Our target was a DinB-like domain-containing protein, or possibly one domain of it, and our binder was a minibinder of 69 residues. Here are the two chains, each numbered from its first residue.

The target: MNLLQASLTGGAAFREVDALLGDLTYDEARHPAVPHTLAELIAHLRVTTRASLDLVTGQAQEWPDDLDVWPAPPATEAEFDALLTDLRLMLAEASALARDPSSRARDVLTDLAVHNAYHWGQVALLRRQAGTEFEEVFE

The binder we started from: SPKMYRFDTKIIIELDKNPTEINFSFESDDPSDIELGFLIAAAIAQGYLDTEIFKDADVEIEIEVEEIN

Folding the sequences together gives this model.
Amino acid sequence: MNLLQASLTGGAAFREVDALLGDLTYDEARHPAVPHTLAELIAHLRVTTRASLDLVTGQAQEWPDDLDVWPAPPATEAEFDALLTDLRLMLAEASALARDPSSRARDVLTDLAVHNAYHWGQVALLRRQAGTEFEEVFE
Amino acid sequence: SPKMYRFDTKIIIELDKNPTEINFSFESDDPSDIELGFLIAAAIAQGYLDTEIFKDADVEIEIEVEEIN
Repeated sequence: MNLLQASLTGGAAFREVDALLGDLTYDEARHPAVPHTLAELIAHLRVTTRASLDLVTGQAQEWPDDLDVWPAPPATEAEFDALLTDLRLMLAEASALARDPSSRARDVLTDLAVHNAYHWGQVALLRRQAGTEFEEVFE
Repeated sequence: SPKMYRFDTKIIIELDKNPTEINFSFESDDPSDIELGFLIAAAIAQGYLDTEIFKDADVEIEIEVEEIN
């Protein structure tokens, strides 16, 4: 497994990402937070990851001009669970495509990995606050 | 067979002398992958820095490289 694959997977090679997402519930994900809730972040990551995969696979030739990258978050637990499952499958697909990518696919998947890592920082912080009395330490 | 390297990445985000530490490791046969490793670590740290609580934090990123047999 190469570094780009490891950076993209929420699974076996990137245990931090799997730990961040593996037990995330809708009740936690809809908890109010700034700048975004966990549910909003997961919806955002799913849309942007899907768009990146479509570029890599050739289903799209360009980034869509009017893509809504901040869609409304899921309104139900069932919708959230499906969205989270879909994102985790797309991350596994991205990792598989990163095994021996063309030059263009490598560039798209690198941008995806960097973008997702940015949001992994936000997810890690929000989940840590929920689990650790983190804000009391910094008051 | 090509040489393999282990990259042990540590991100230290310190606010008011209270450090938060994020650790992850990866392996590669390409030593230039350290550049992507720093990009990933910097992106994670920036996700923290873009919150109100951590906007004034100090960040350190360390990547230790070790050749594996």

Everything I describe, the structures as well as the effects of the mutations, came out of a structural model; it is likely, but nobody has tested it at the bench.

Let me walk you around the site. On the target, the starting design was modelled against two helical stretches and a loop. One stretch lies near the start of the chain and offers L3, L4 and S7. The other runs from A113 through V114, A117, Y118 and G121 to L125. The loop brings F14, and near the end of the chain F134 and F138 joined in. That is a mostly greasy surface, with small alanines between larger side chains and one tyrosine able to hydrogen bond.

The binder met it with a helix and a strand. From the helix, L36 sat on the target's L3 and L4, I40 and A43 covered the stretch around V114 and A117, I44 touched A117, and Q46 and D50 both met Y118, with D50 also hydrogen bonding to it. Y48 reached G121 and L125. From the second strand, F24 lay against F14 and F26 against L3. L15, T51 and F54 filled in the edge near L125 and F138.

We changed that binder step by step, always working from the best version so far. I'll call that the working design. As each mutation comes up, try to guess the result before I give it.

### Round 1: T20->F

T20 sat on the binder's second strand, and the mutation swapped a small polar residue for a large aromatic one. Predicted affinity for the target, compared with the working design, was lower, so the threonine stayed. T20 had only grazed the target's R128 and F134. With phenylalanine there, the model could no longer settle on a reliable placement of the binder, so there were no new contacts to read. The extra bulk may have been hard to fit at that edge, but that is an inference.

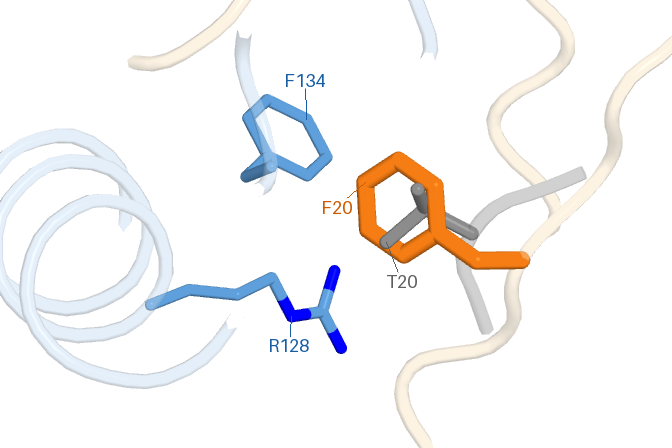
T20->F laid onto the earlier design's pose, with the old side chain in gray, the new one in orange and the target's R128 and F134 in blue. In every panel, a dashed line is a polar contact in that particular model; some don't hold up in repeat predictions, and the text doesn't count them.

### Round 2: G47->Q

Next we went to the binder's helix, where G47 has no side chain at all, and gave it a long polar one. Carrying G47->Q, the binder was expected to attach to the target less firmly, and we kept the glycine. G47 had made only slight contact with the target's Y118 and Q122. Once glutamine was in place, the modelled complex lost its dependable arrangement. A likely reason is size: a position that close to the target may have had little room for a longer side chain.

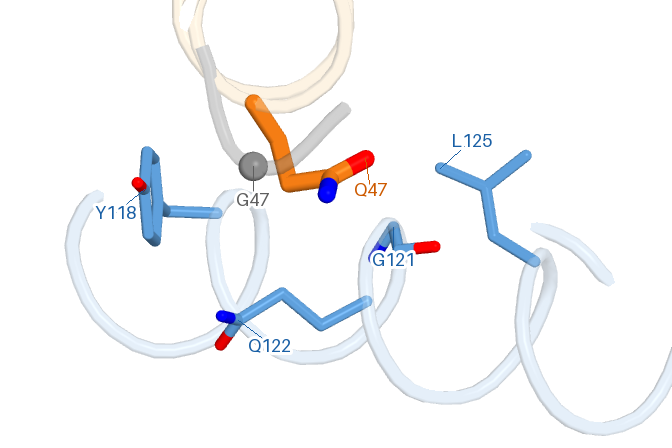
G47->Q beside the target's Y118, G121, Q122 and L125.

### Round 3: D33->Y

D33 sat near the start of the same helix. This mutation removed a negative charge and brought in a bulky aromatic ring. The thing to know about D33->Y is that it was predicted to weaken the interaction with the target, so it was not carried forward. The aspartate had touched the target's L3 only lightly. You might have expected a tyrosine to do better against a leucine, yet the model gave no trustworthy pose for it. The change in both size and charge could be to blame, and the contacts can't separate the two.

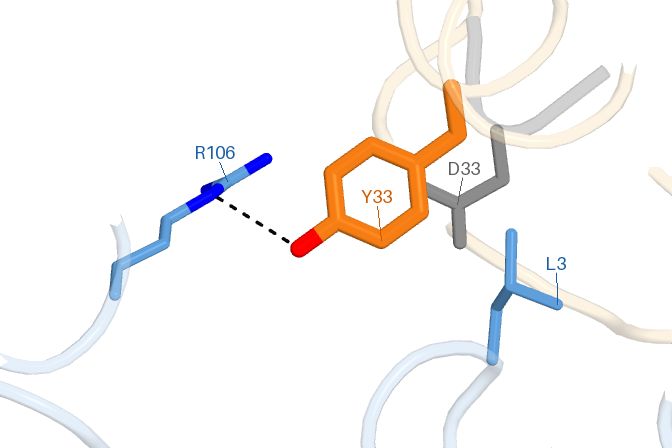
D33->Y near the target's L3 and R106.

### Round 4: N18->M

Back on the second strand, N18 was a polar residue at the fringe, and here it became a flexible, greasy methionine. Predicted affinity was similar to that of the working design, and with nothing gained we left the asparagine alone. N18 had made a glancing contact with the target's V137, and M18 held no lasting contact at all. The simplest inference is that so faint a touch had contributed little.

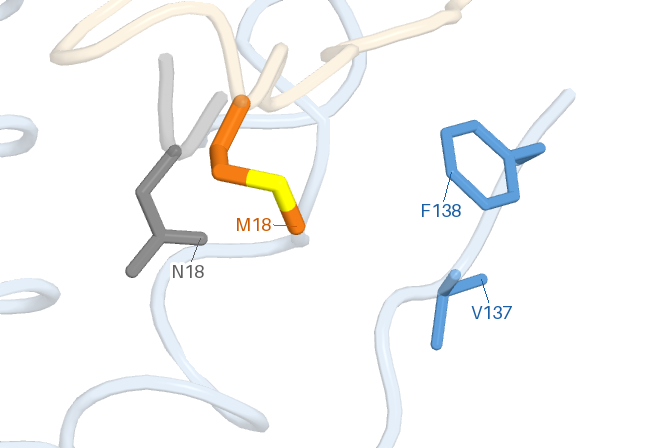
N18->M near the target's V137 and F138.

### Round 5: F24->R

F24, also on the second strand, was one of the starting design's aromatic contacts. The mutation put a long, positively charged side chain in its place. Carrying F24->R, the binder was predicted to attach to the target far more firmly, and R24 became part of the working design. The phenylalanine had rested against the target's F14. The arginine kept that contact, added A13, and its side chain formed a hydrogen bond to the backbone of F14. Phenylalanine's side chain can't hydrogen bond, so this new bond probably accounts for part of the gain. Elsewhere, the binder's I53 also came to rest on the target's Q129.

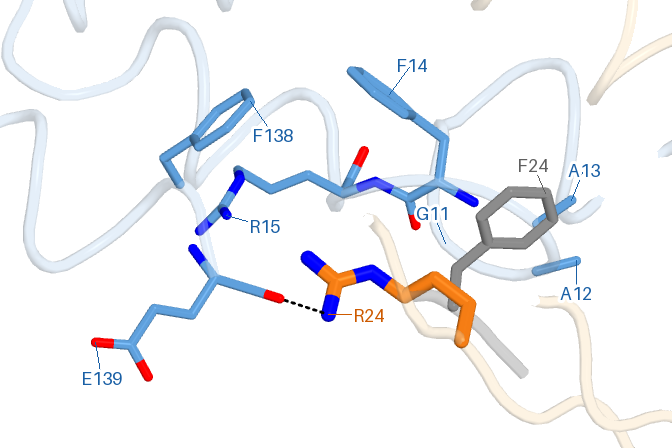
F24->R at the target loop, with G11, A12, A13, F14 and R15 drawn, along with F138 and E139.

### Round 6: K17->E with E35->Y

Two mutations went in together. K17, in a loop, went from positive to negative, while E35, on the helix, traded its negative charge for an aromatic ring. The thing to know about K17->E and E35->Y as a pair is that they were predicted to weaken the interaction with the target. Neither was kept. None of the four side chains, old or new, held a steady contact with the target, so the interface doesn't explain the drop. Nor can we say which of the two was responsible.

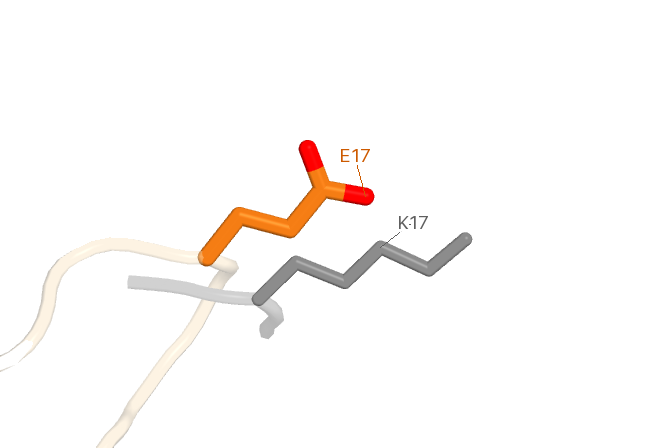
K17->E in its loop, with no target residue close enough to be drawn.

### Round 7: D50->N

D50 sat at the end of the helix, and asparagine has nearly its shape without the negative charge. Predicted affinity was far lower than the working design's, so the aspartate remained. D50 had both packed against the target's Y118 and hydrogen bonded to it. N50 lost the bond and kept only a trace of the contact. The neighboring Y48 picked up the target's A124, which evidently didn't make up for it in the model. Since size hardly changed, the lost charge is the likeliest cause.

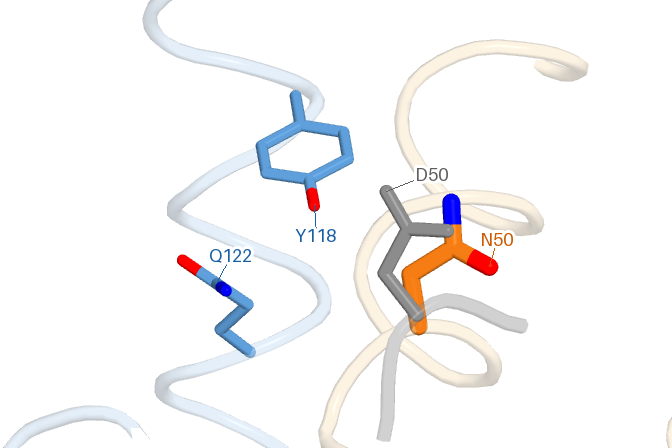
D50->N beside the target's Y118 and Q122.

### Round 8: R24->E

We then returned to position 24 and reversed its charge. Carrying R24->E, the binder was expected to hold the target far less firmly, so R24 stayed. What makes this round useful is how much didn't change: the glutamate still lay against the target's A13 and F14. What disappeared was the side chain's hydrogen bond to the backbone of F14. That fits the earlier gain at this position, and suggests that the bond, the positive charge or both mattered more than simply filling the space.

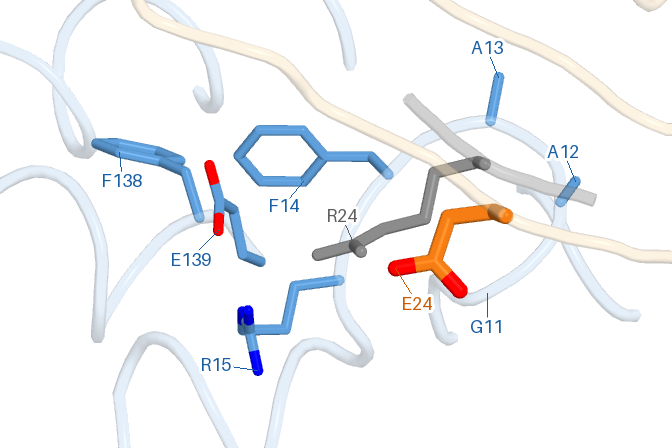
R24->E at the same target loop, with G11, A12, A13, F14 and R15 drawn, along with F138 and E139.

### Round 9: Q46->N

Q46, on the helix, became asparagine, which carries the same chemical group on a shorter side chain. The thing to know about Q46->N is that it was predicted to weaken the interaction with the target by a large margin. The glutamine was retained. Both residues packed against the target's Y118, so the contacts alone don't account for such a drop. The shorter reach is the obvious suspect, but no more than that.

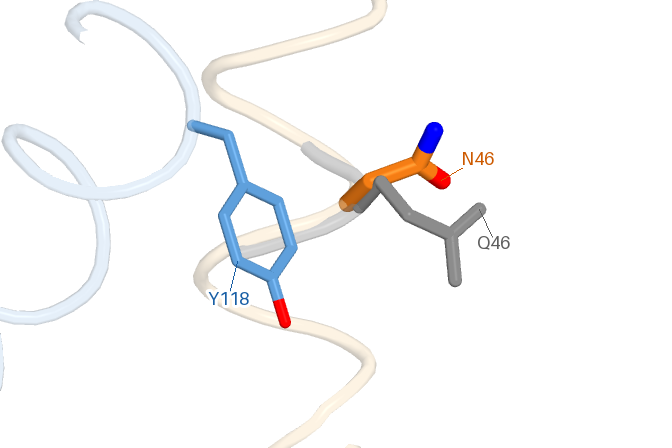
Q46->N against the target's Y118.

### Round 10: I40->Q with A43->V

This pair struck the middle of the helix. I40 changed from greasy to polar, and A43 became a slightly larger greasy residue. Predicted affinity was far lower than before, and both original residues stayed. I40 had been nestled among the target's S7, A13, A113, V114 and A117, while A43 had covered V114, A117 and Y118. With both replaced, the model found no arrangement it could stand behind. A polar group among alanines and a valine is a plausible problem, but extra bulk at 43 could be another, and this round can't divide the blame.

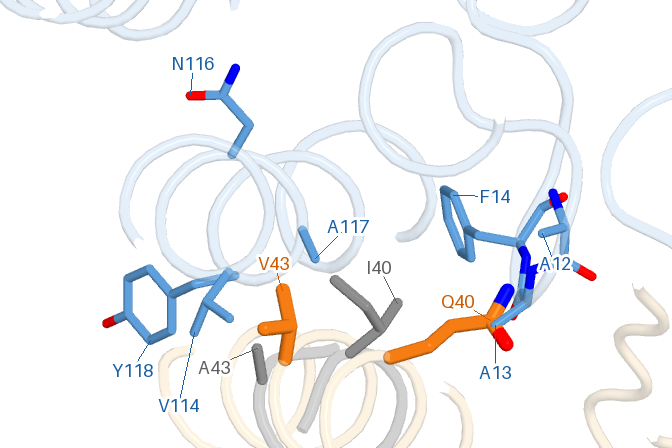
I40->Q and A43->V laid onto the earlier pose, near the target's A12, A13, F14, V114, N116, A117 and Y118.

### Round 11: L39->R

One position before I40, L39 was a greasy residue that became a long, charged one. Carrying L39->R, the binder was predicted to attach to the target more firmly, and R39 joined R24 in the working design. The leucine had only brushed the target's V114, whereas the arginine packed against it properly. Its longer side chain offers a fair explanation. I53's contact with the target's Q129 dropped away in the same model, apparently at no great cost.

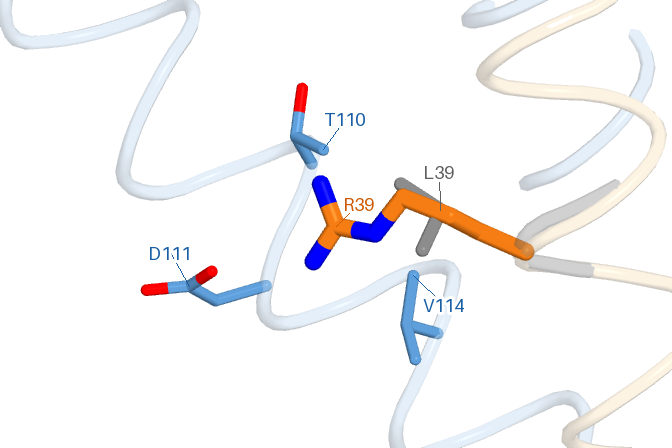
L39->R near the target's T110, D111 and V114.

### Round 12: D33->N with I40->S

Two helix positions we had already visited came back together. D33 lost its charge but kept its approximate size, and I40 became a small polar serine. The thing to know about this pair is that it was predicted to weaken the interaction with the target severely, so neither mutation went forward. D33 had been packing on the target's L3, and I40 on S7, A113, V114 and A117. With the replacements, the pose was no longer dependable. Losing isoleucine's greasy bulk is a reasonable suspicion, but D33->N was there too, so it remains a suspicion.

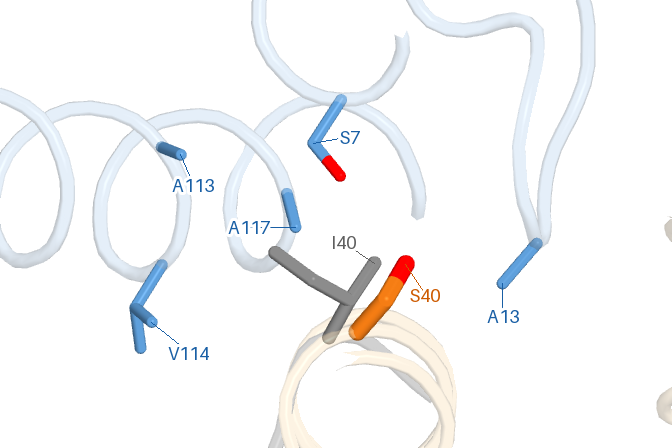
I40->S laid onto the earlier pose, near the target's S7, A13, A113, V114 and A117.

### Round 13: S25->V

S25 sat right beside R24 on the second strand. Valine is a little larger and has no hydroxyl group. Predicted affinity was far lower than the working design's, and the serine stayed. Neither residue made a steady contact with the target, and R24 even gained one, to G11. The interface therefore doesn't explain the loss. We can note only that a polar side chain had been replaced by a greasy one.

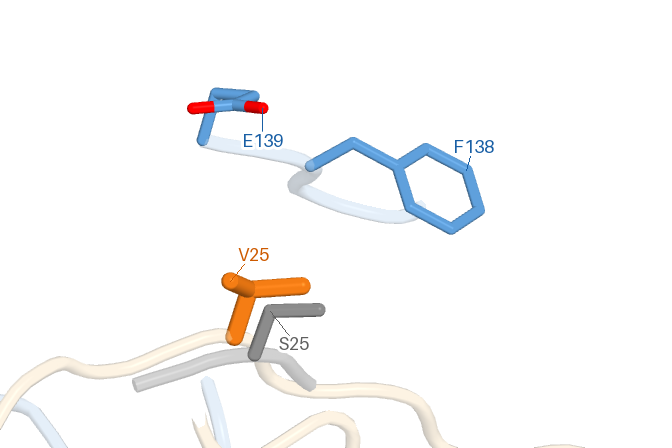
S25->V near the target's F138 and E139.

### Round 14: K17->E with G37->L

K17->E returned with a new partner. On the helix, G37 gained a sizable greasy side chain. Carrying both, the binder was predicted to grip the target more firmly, and both entered the working design. At position 17 there was no steady contact before or after. G37 had scarcely met the target's L3, while L37 packed on both L3 and A12. I40 also reached A13 and F14, and the backbone of G47 hydrogen bonded to Q122. The new greasy contact makes G37->L the natural candidate for the gain, but the two were never tested apart.

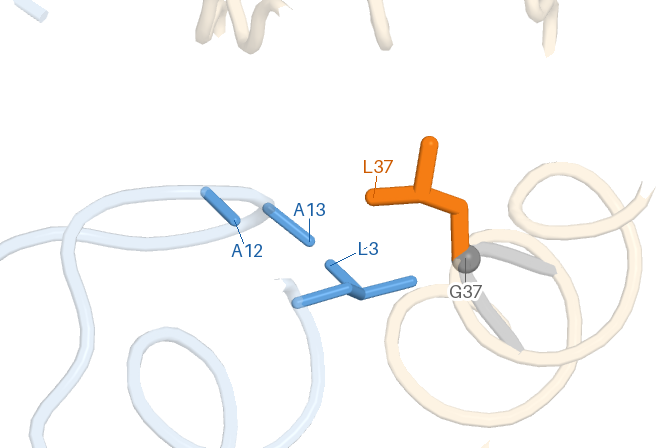
G37->L against the target's L3, A12 and A13.

### Round 15: N18->K

At N18 on the second strand, we now tried a positive charge. The thing to know about N18->K is that it was predicted to leave the interaction with the target essentially alone, and we kept the asparagine. Neither side chain held a steady contact. Methionine had made little difference here either, so this position appears to sit outside the part of the interface that counts.

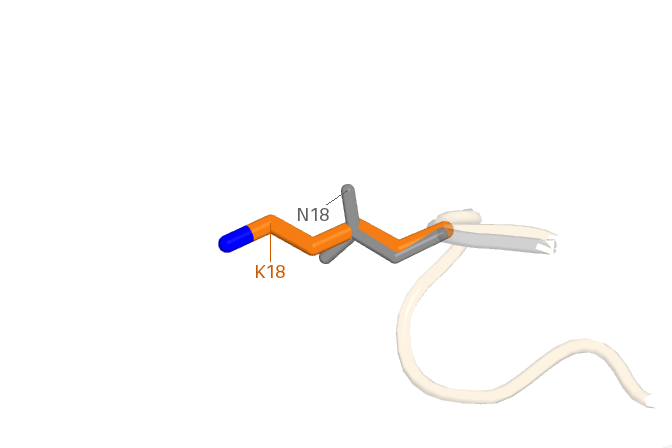
N18->K on the second strand, with no target residue close enough to be drawn.

### Round 16: I53->Y

I53, in the loop after the helix, exchanged a greasy side chain for a larger aromatic one. Predicted affinity was about the same as the working design's, so I53 stayed. The isoleucine had only skimmed the target's Q129, and the tyrosine found nothing steady. The hydrogen bond from G47's backbone to Q122 also vanished, yet the prediction hardly moved, which hints that neither feature carried much weight.

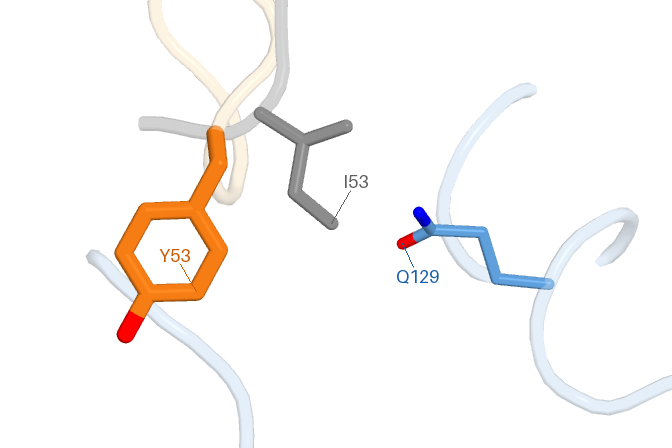
I53->Y near the target's Q129.

### Round 17: S25->A

Finally, S25 was trimmed to alanine, removing the hydroxyl and adding no bulk. Carrying S25->A, the binder was expected to attach to the target far less firmly, and the serine was kept. It had made light contact with the target's G11 and A12, and the alanine version had no pose worth reading. Valine had fared badly too. Both replacements lack the hydroxyl, so that group may matter, though the contacts don't show how.

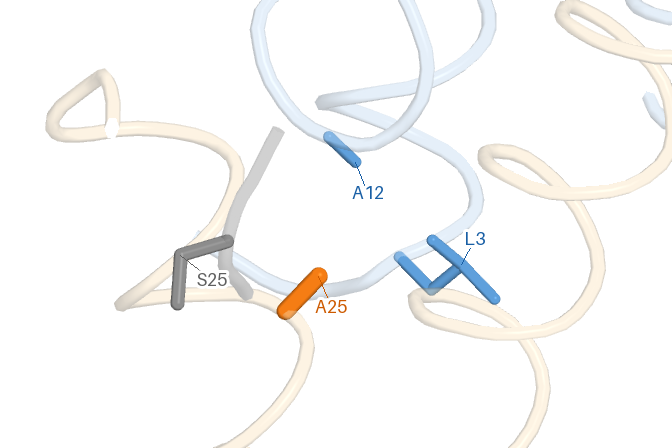
S25->A laid onto the earlier pose, near the target's L3 and A12.

### Where the design ended up

The best design overall was the working design as round 14 left it, with K17->E, F24->R, G37->L and L39->R. Its predicted affinity was far higher than the starting design's. R24 now touched the target's A12, A13, F14 and R15 and kept its hydrogen bond to F14's backbone, although R15 is a like charge close by. F26 covered N2, L3, A6 and A12.

The final binder: SPKMYRFDTKIIIELDENPTEINRSFESDDPSDIELLFRIAAAIAQGYLDTEIFKDADVEIEIEVEEIN

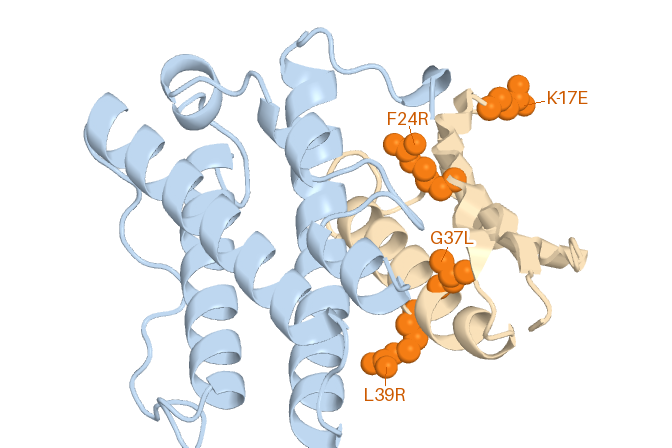
The whole final complex, with the target in pale blue, the binder in pale orange and the side chains that differ from the start as orange spheres.

### What this target wants from a binder

The predictions favored a helix with a greasy face laid along the target's L3, S7, V114 and A117. L36, I40, A43 and I44 supplied it, and a leucine at 37 probably extended it. Polar replacements at 40 went with large losses, though always alongside another mutation.

Around that face, the predictions favored a few specific polar groups. Position 24 wanted a long, positive side chain that could hydrogen bond to the backbone of F14; phenylalanine and glutamate were both much poorer. Position 50 wanted an aspartate for Y118, and 46 a glutamine rather than the shorter asparagine. An arginine at 39 helped by packing on V114, and 25 was best left as serine.

As for what to avoid, the predictions spoke against bulk at 20 and 47 and against tyrosine at 33. Positions 18 and 53 tolerated change without rewarding it. The effect of glutamate at 17 remains open, because it was only ever tried in company.